# Single edits to a nanobody against a bacteriocin transport accessory protein

The target is a bacteriocin transport accessory protein from Carnobacteriaceae.

Target sequence: MSVSPQEFLQLAESFNEVTPEKAEELLEAGQGSIVFVGRETCPFCCQFIPRLHQVAQDQDLTINFLHSQHPDYLEAISDFREKYEVPTVPALLYSDDSTDGVKSVSDSSMSEADIKSFINL

Starting nanobody, numbered sequentially along the chain: QVQLVESGGGLVQAGGSLRLSCAASGITFSTYDPGWYRQAPGKERELVAGIWAIDGITYYADSVKGRFTISRDNAKNTVYLQMNSLKPEDTAVYYCAADDSPYDTEIYWGQGTQVTVSS

This is the structural model for those sequences.
Amino acid sequence: MSVSPQEFLQLAESFNEVTPEKAEELLEAGQGSIVFVGRETCPFCCQFIPRLHQVAQDQDLTINFLHSQHPDYLEAISDFREKYEVPTVPALLYSDDSTDGVKSVSDSSMSEADIKSFINL
Amino acid sequence: QVQLVESGGGLVQAGGSLRLSCAASGITFSTYDPGWYRQAPGKERELVAGIWAIDGITYYADSVKGRFTISRDNAKNTVYLQMNSLKPEDTAVYYCAADDSPYDTEIYWGQGTQVTVSS
């Protein structure tokens, strides 16, 4: 059901870690970029990441990972979360031609099907 | 005002034991996730151990598994780190931390307590 912080980090190794600036750049491009916001010491993030990882593997997707407490970017992460309305972690953000901007969801209970629906799959 | 106050550090010979304590005020360890981190000179701060407040599950860095035990006493609003079989590599400043998991707004930190393990 849930993974340990160490297992979270192992799963996250398959993701593309990004800065808040890069995450914003990708989302504003509107080209189908997926951003996951979370951290290994949050139990809800550890509950969510195995389902996100499974979707990414099954659908051959790139997940851009923004560590929510990266010490070099704390203020920029706060600004990013305010801009995109990310009140809790874990969160997903997504944008493409059809989304009319950047959409976000903060819901650790999303099934794999819910995740696929959120990213227009 | 949130305060985390560590105690119990000191100098110990390799193979020895220490018990660190962290008393909290302004928050409770029944709702905030406590953790221990450490930082050796010239290195980044690293997670040592933690407890998820919601379900009481504990977790550890691989380098300390089997030697260190984190625990909490919610009645005393205190978290502990029992450190056994200490090695010179465990020498660091140890920091208590408290985190409000899903809101993730700020991690509160103690002042740190020095642990020195002599060979």

All structures here are computed, so every effect on binding is a prediction rather than a measurement.

## S101T

Binder S101, in CDR3, rests against target C42, and threonine adds a methyl branch to it. The predicted consequence is much weaker binding than for the starting design, which remains the parent.

T101 keeps C42, reaches target F44 and hydrogen-bonds to target R39, while the backbone of binder Y60 gains a bond to target Q6. These added contacts do not explain the loss.

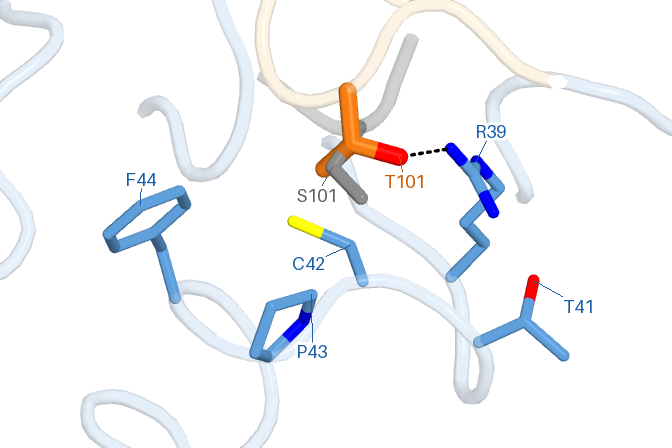
S101T, with the old side chain in gray, the new one in orange and target residues R39, T41, C42, P43 and F44 in blue. Only one of the repeated predictions is pictured each time, with dashes for its possible hydrogen bonds; the text goes by what most predictions agree on, which may be fewer bonds.

## D104Q

Binder D104, in CDR3, forms salt bridges with target R39 and R81, hydrogen-bonds to S68 and Q69, and touches V89. Glutamine is longer and uncharged. For this edit, the prediction is far looser binding.

The variant cannot be placed reliably on the target. Losing a compact negative charge between two arginines is a plausible cause.

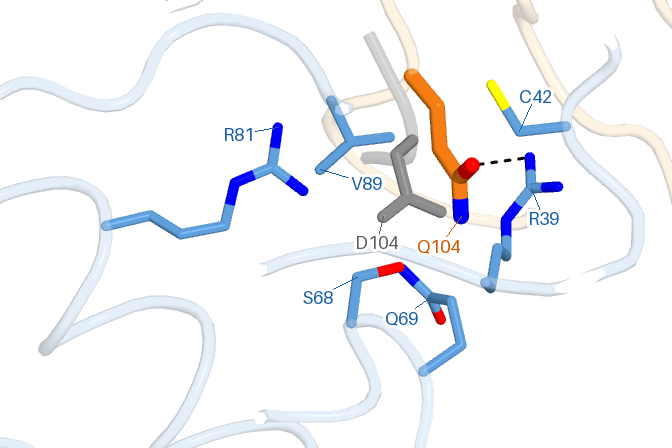
D104Q among target R39, S68, Q69, R81 and V89.

## S101N

Binder S101, the CDR3 serine against target C42, becomes asparagine, trading a hydroxyl for an amide. Predicted binding strength is higher than for the parent, and S101N is carried forward.

N101 keeps C42, adds target P43 and hydrogen-bonds to the backbone of target T41. Packing against target R39 passes from binder D104 to I107. The amide probably helps by reaching a backbone group that neither serine nor threonine engages.

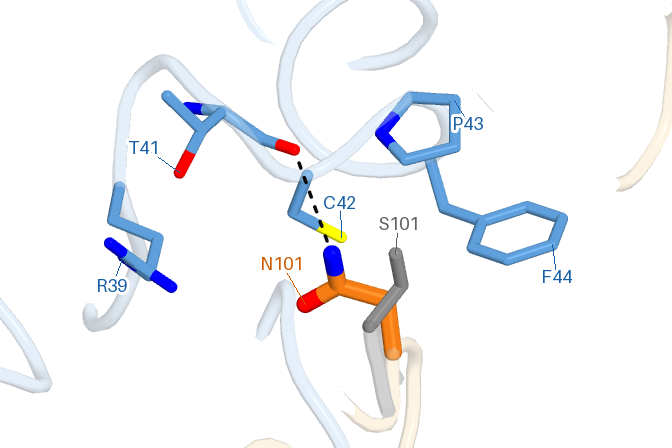
S101N beside target T41, C42 and P43.

## P102Y

Binder P102, in CDR3, sits against target F44 and T88 and shares a backbone hydrogen bond with V89. With tyrosine here, the binder is expected to hold the target much less firmly.

Y102 only grazes those three residues, and new contacts from binder D104 and T105 do not compensate. Proline's small, rigid ring likely both fits this surface and sets the backbone for its hydrogen bond.

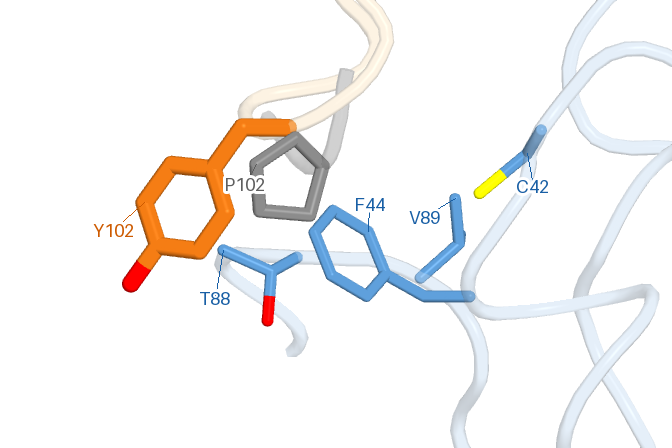
P102Y near target F44, T88 and V89.

## I107Y

Binder I107, late in CDR3, lies against target R39 and Q69. When tyrosine is introduced at this position, modeled binding declines sharply.

No dependable bound arrangement emerges, so there are no new contacts to read. The aromatic ring may be too bulky for the space beside these two long polar side chains.

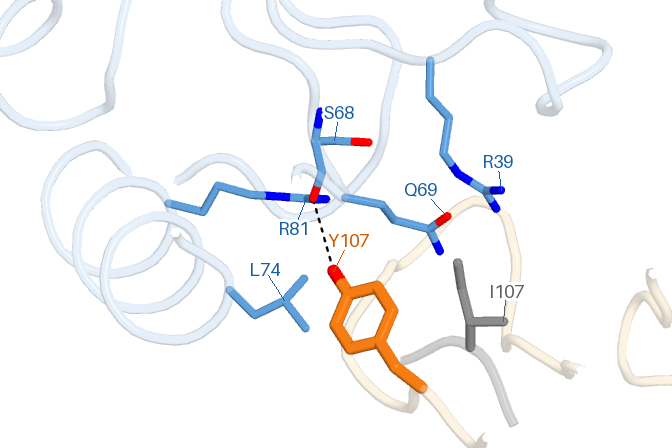
I107Y with target R39, S68, Q69, L74 and R81.

## Y59F

Binder Y59, in CDR2, touches target P5 and T41, and phenylalanine removes only its hydroxyl. The computed effect is that binding worsens.

F59 keeps P5 but loses T41, although binder N101 and D104 each gain a contact with target R39. The hydroxyl seems to matter because it extends the ring's reach to the polar T41.

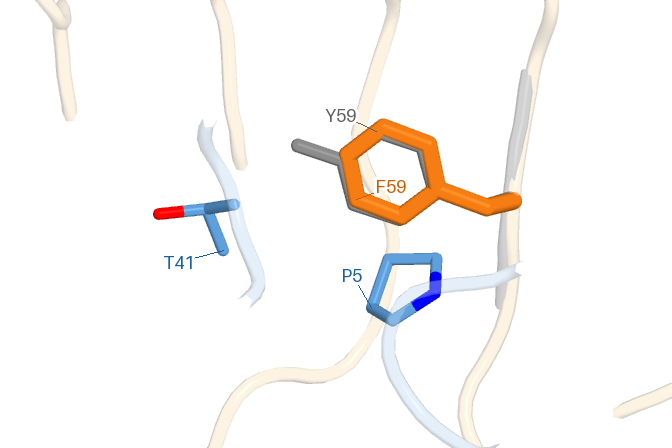
Y59F beside target P5 and T41.

## E106Q

Binder E106, in CDR3, only brushes target Q69. Glutamine keeps its shape and removes its charge. This variant is predicted to bind more tightly and becomes the parent, now S101N+E106Q.

Q106 is just as marginal a neighbor of Q69, so its contacts do not explain the gain. The target is acidic overall, and dropping an unpaired negative charge may ease long-range repulsion.

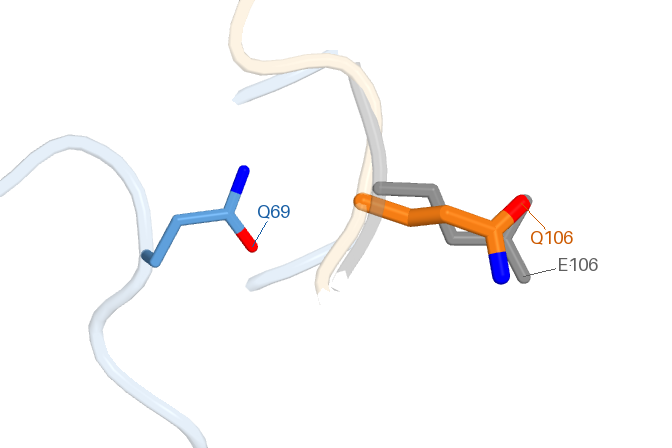
E106Q near target Q69.

## D99L

In the current parent, binder D99 in CDR3 forms a salt bridge with target R39 and a hydrogen bond with T41. Leucine is similarly branched but nonpolar. Computed binding strength comes out far below the parent's.

L99 makes little contact with either residue. The likely reason is that a hydrocarbon side chain can neither pair with arginine's charge nor accept a hydrogen bond.

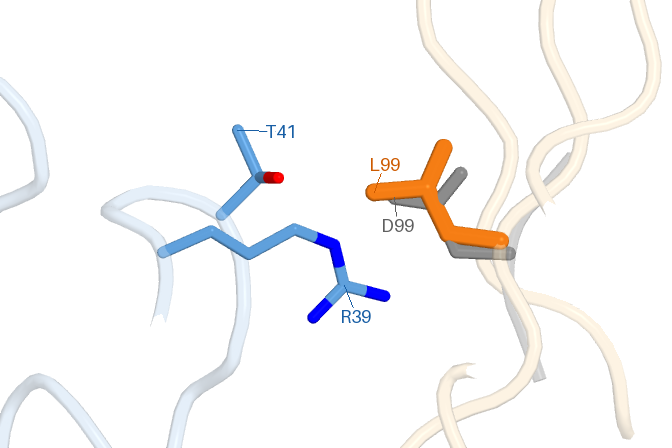
D99L beside target R39 and T41.

## Y103P

Binder Y103, in CDR3, leans on target T88, and its backbone hydrogen-bonds to target R81. With proline in its place, the binder's predicted hold is much weaker.

P103 keeps the R81 bond but loses T88. Binder D99 also loses its bond to target T41, N101 its contact with target P43, and P102 its backbone bond to target V89. Such scattered losses suggest that a second consecutive proline distorts the loop.

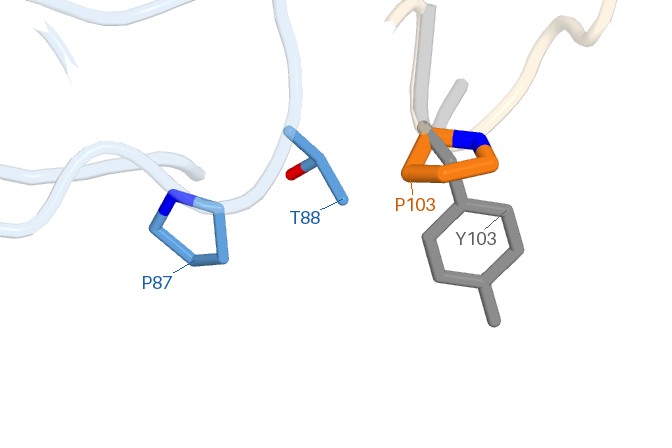
Y103P next to target P87 and T88.

## D33M

Binder D33, in CDR1, lies at the fringe of target T41 and P43. When the longer, nonpolar methionine is introduced, predicted binding falls steeply.

The model finds no convincing placement for this variant, and the faint original contacts do not account for that. Methionine may crowd the interface, or aspartate may support the neighboring binder loops.

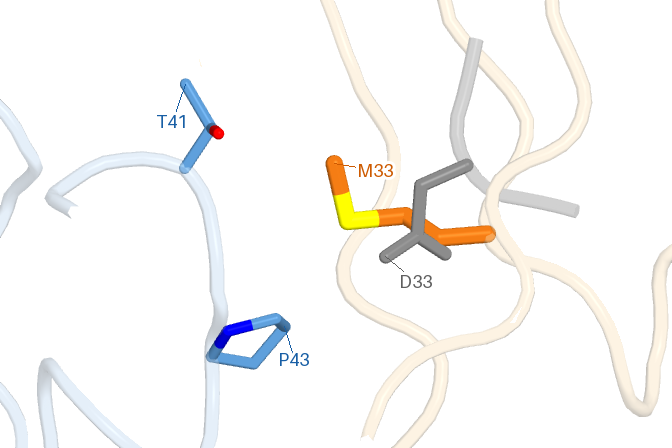
D33M near target T41 and P43.

## I107L

Binder I107, against target R39 and Q69, becomes its isomer leucine, which branches one carbon farther from the backbone. The predicted result is weaker binding.

L107 scarcely reaches either partner. Together with the larger loss for tyrosine, this suggests that the site depends on isoleucine's shape as well as its nonpolar character.

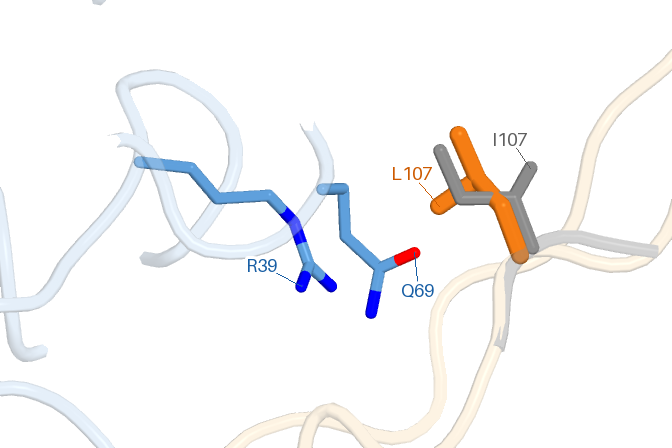
I107L beside target R39 and Q69.

## D104Y

Binder D104, which bridges target R39 and R81 and bonds to S68 and Q69, becomes a large, neutral aromatic. For D104Y, the expectation is much looser binding.

As with glutamine, the bound structure is too uncertain to interpret. The ring probably overfills this polar site while also giving up both salt bridges.

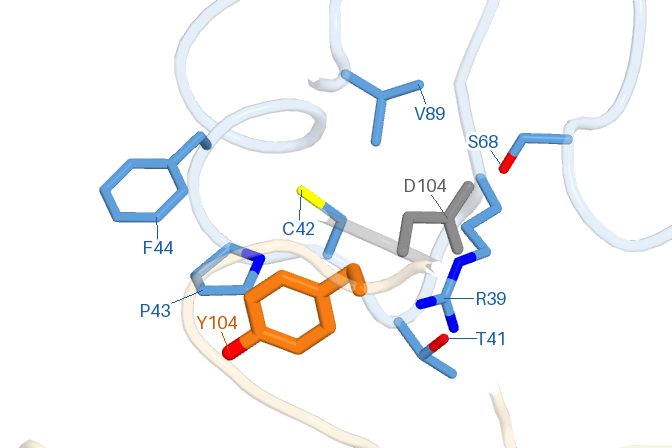
D104Y with target R39, T41, C42, F44, S68 and V89.

## D99N

Binder D99 pairs with target R39 and hydrogen-bonds to T41. Asparagine preserves its size and polarity without the charge. Modeled binding strength is far lower than for the parent.

N99 still touches R39 but forms no salt bridge, and it bonds to target Q69 instead of T41. Binder D104 loses its backbone bond to Q69. Both neutral replacements fare badly, which points to the carboxylate as the useful feature.

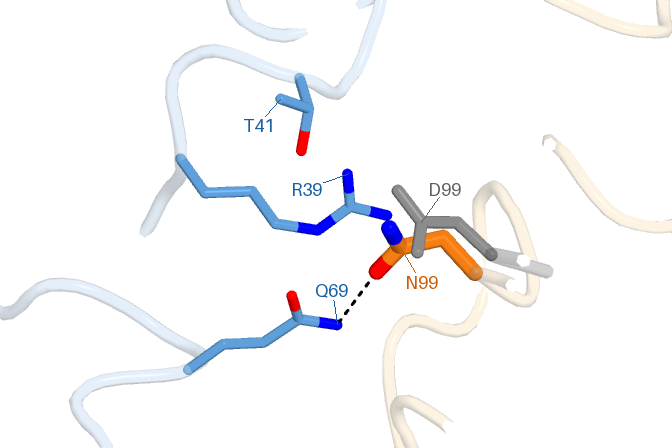
D99N among target R39, T41 and Q69.

## D104G

Glycine removes the side chain through which binder D104 engages target R39, S68, Q69 and R81. With this edit, the binder is predicted to grip the target far less firmly.

The complex has no well-defined arrangement. Besides erasing the side-chain bonds, glycine may leave CDR3 too flexible to present its other residues.

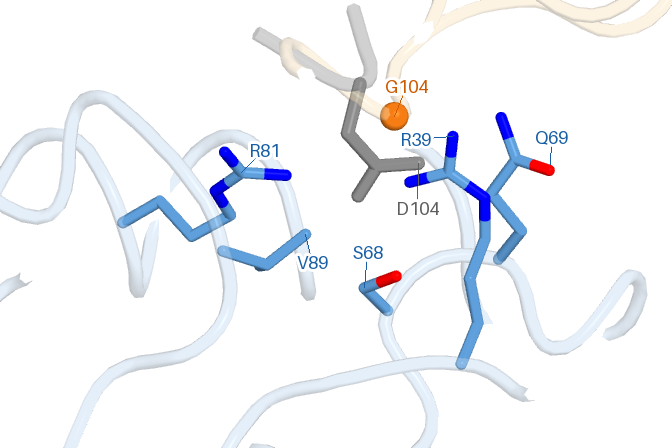
D104G among target R39, S68, Q69, R81 and V89.

## Y59H

Binder Y59 spans target P5 and T41 from CDR2. When the smaller, more polar histidine takes its place, computed binding declines greatly.

Like phenylalanine, H59 keeps only P5. In addition, binder W52 loses its contact with target C42 and its bond to the T41 backbone, while framework L47 picks up target P5. The disturbance of W52 may be why histidine costs more than phenylalanine.

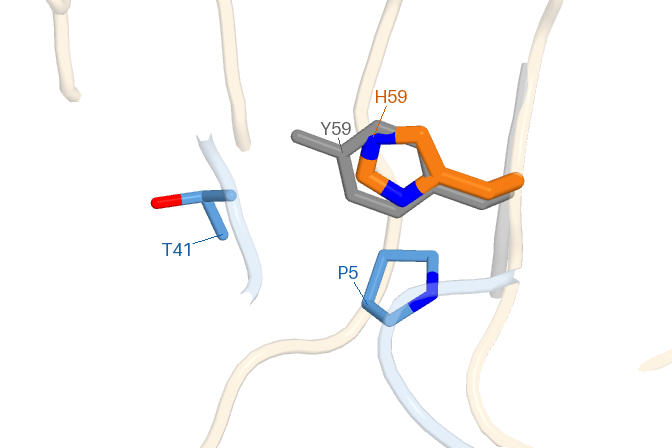
Y59H beside target P5 and T41.

## D104E

Binder D104 keeps its charge between target R39 and R81 but grows by one methylene. The consequence in the model is much worse binding.

E104 retains both salt bridges and the bond to target S68. It loses the side-chain bond to target Q69 and the backbone bonds to Q69 and R81, and binder D99 lets go of target T41. Charge alone appears insufficient, with the extra length probably displacing the loop.

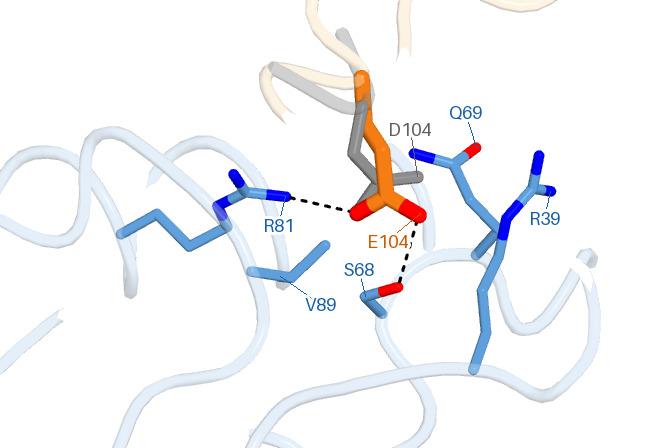
D104E among target R39, S68, Q69 and R81.

## N101S

In the current parent, binder N101 hydrogen-bonds to target R39 and the T41 backbone, and touches C42 and P43. This edit restores the starting serine while keeping Q106. The variant is predicted to bind more loosely.

S101 keeps R39 and C42 but loses T41 and P43, and binder D99 also loses its T41 bond. This supports the idea that asparagine's reach is what helps.

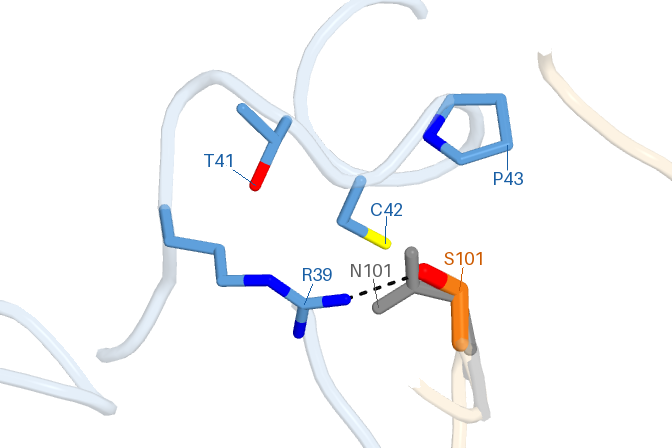
N101S beside target R39, T41, C42 and P43.

## D104A

Alanine trims binder D104 to a methyl, removing the carboxylate that engages target R39, S68, Q69 and R81. Predicted binding strength is lower than for the parent, which stays unchanged.

A104 still touches target R39 and V89 and keeps the backbone bond to R81. The loss is milder than with glutamine, tyrosine, glycine or even the charged glutamate. Alanine may preserve the loop's shape where longer or more flexible residues do not.

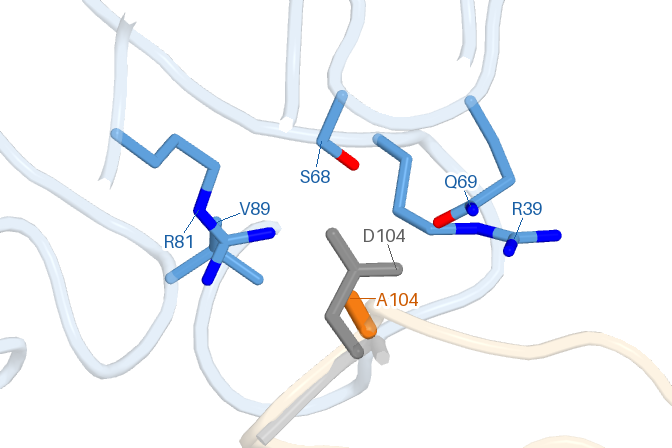
D104A among target R39, S68, Q69, R81 and V89.

## Final design: S101N+E106Q

The best design overall carries S101N+E106Q. It is predicted to bind far better than the starting nanobody, with moderate confidence in the modeled interface.

Final sequence: QVQLVESGGGLVQAGGSLRLSCAASGITFSTYDPGWYRQAPGKERELVAGIWAIDGITYYADSVKGRFTISRDNAKNTVYLQMNSLKPEDTAVYYCAADDNPYDTQIYWGQGTQVTVSS

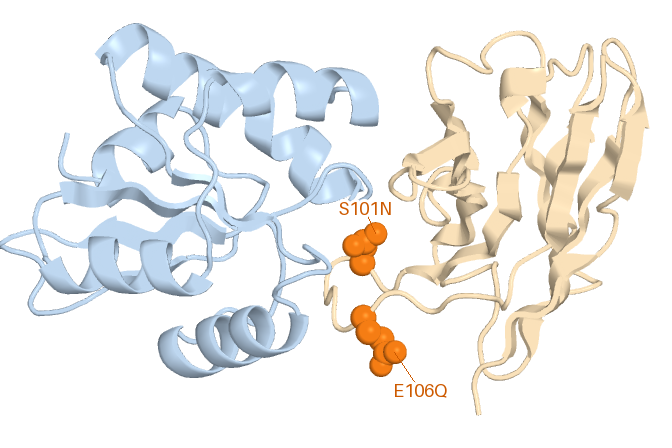
The final complex, with the target in pale blue, the binder in pale orange and the side chains of binder N101 and Q106 as orange spheres.

## What the predictions favor for this target

The predictions favor a closely fitted CDR3 with aspartate at binder positions 99 and 104. D99 pairs with target R39, and D104 bridges target R39 and R81 while bonding to S68 and Q69. Fit seems to count at least as much as charge at 104. At binder position 106, where the acid has no salt-bridge partner, neutral glutamine is preferred.

Binder position 101 does best with asparagine, which reaches the target's T41 backbone and P43. Proline at 102 and tyrosine at 103 cover target F44 and T88, with backbone bonds to V89 and R81. Isoleucine at 107 fits against target R39 and Q69.

In CDR2, tyrosine at 59 is favored for spanning target P5 and T41. Binder W52 covers target P5, C42, P43 and C46, I54 meets target F44, and framework L47 meets target T41. These three are never edited, so their value is inferred from contacts alone.

The predictions argue against neutralizing either CDR3 aspartate, lengthening binder residue 104 or making it glycine, and placing tyrosine at 102, 104 or 107. They also disfavor proline at 103 and methionine at the seemingly peripheral position 33. Even the conservative S101T, Y59F and I107L lower predicted binding, so chemical similarity alone is a poor guide at this interface.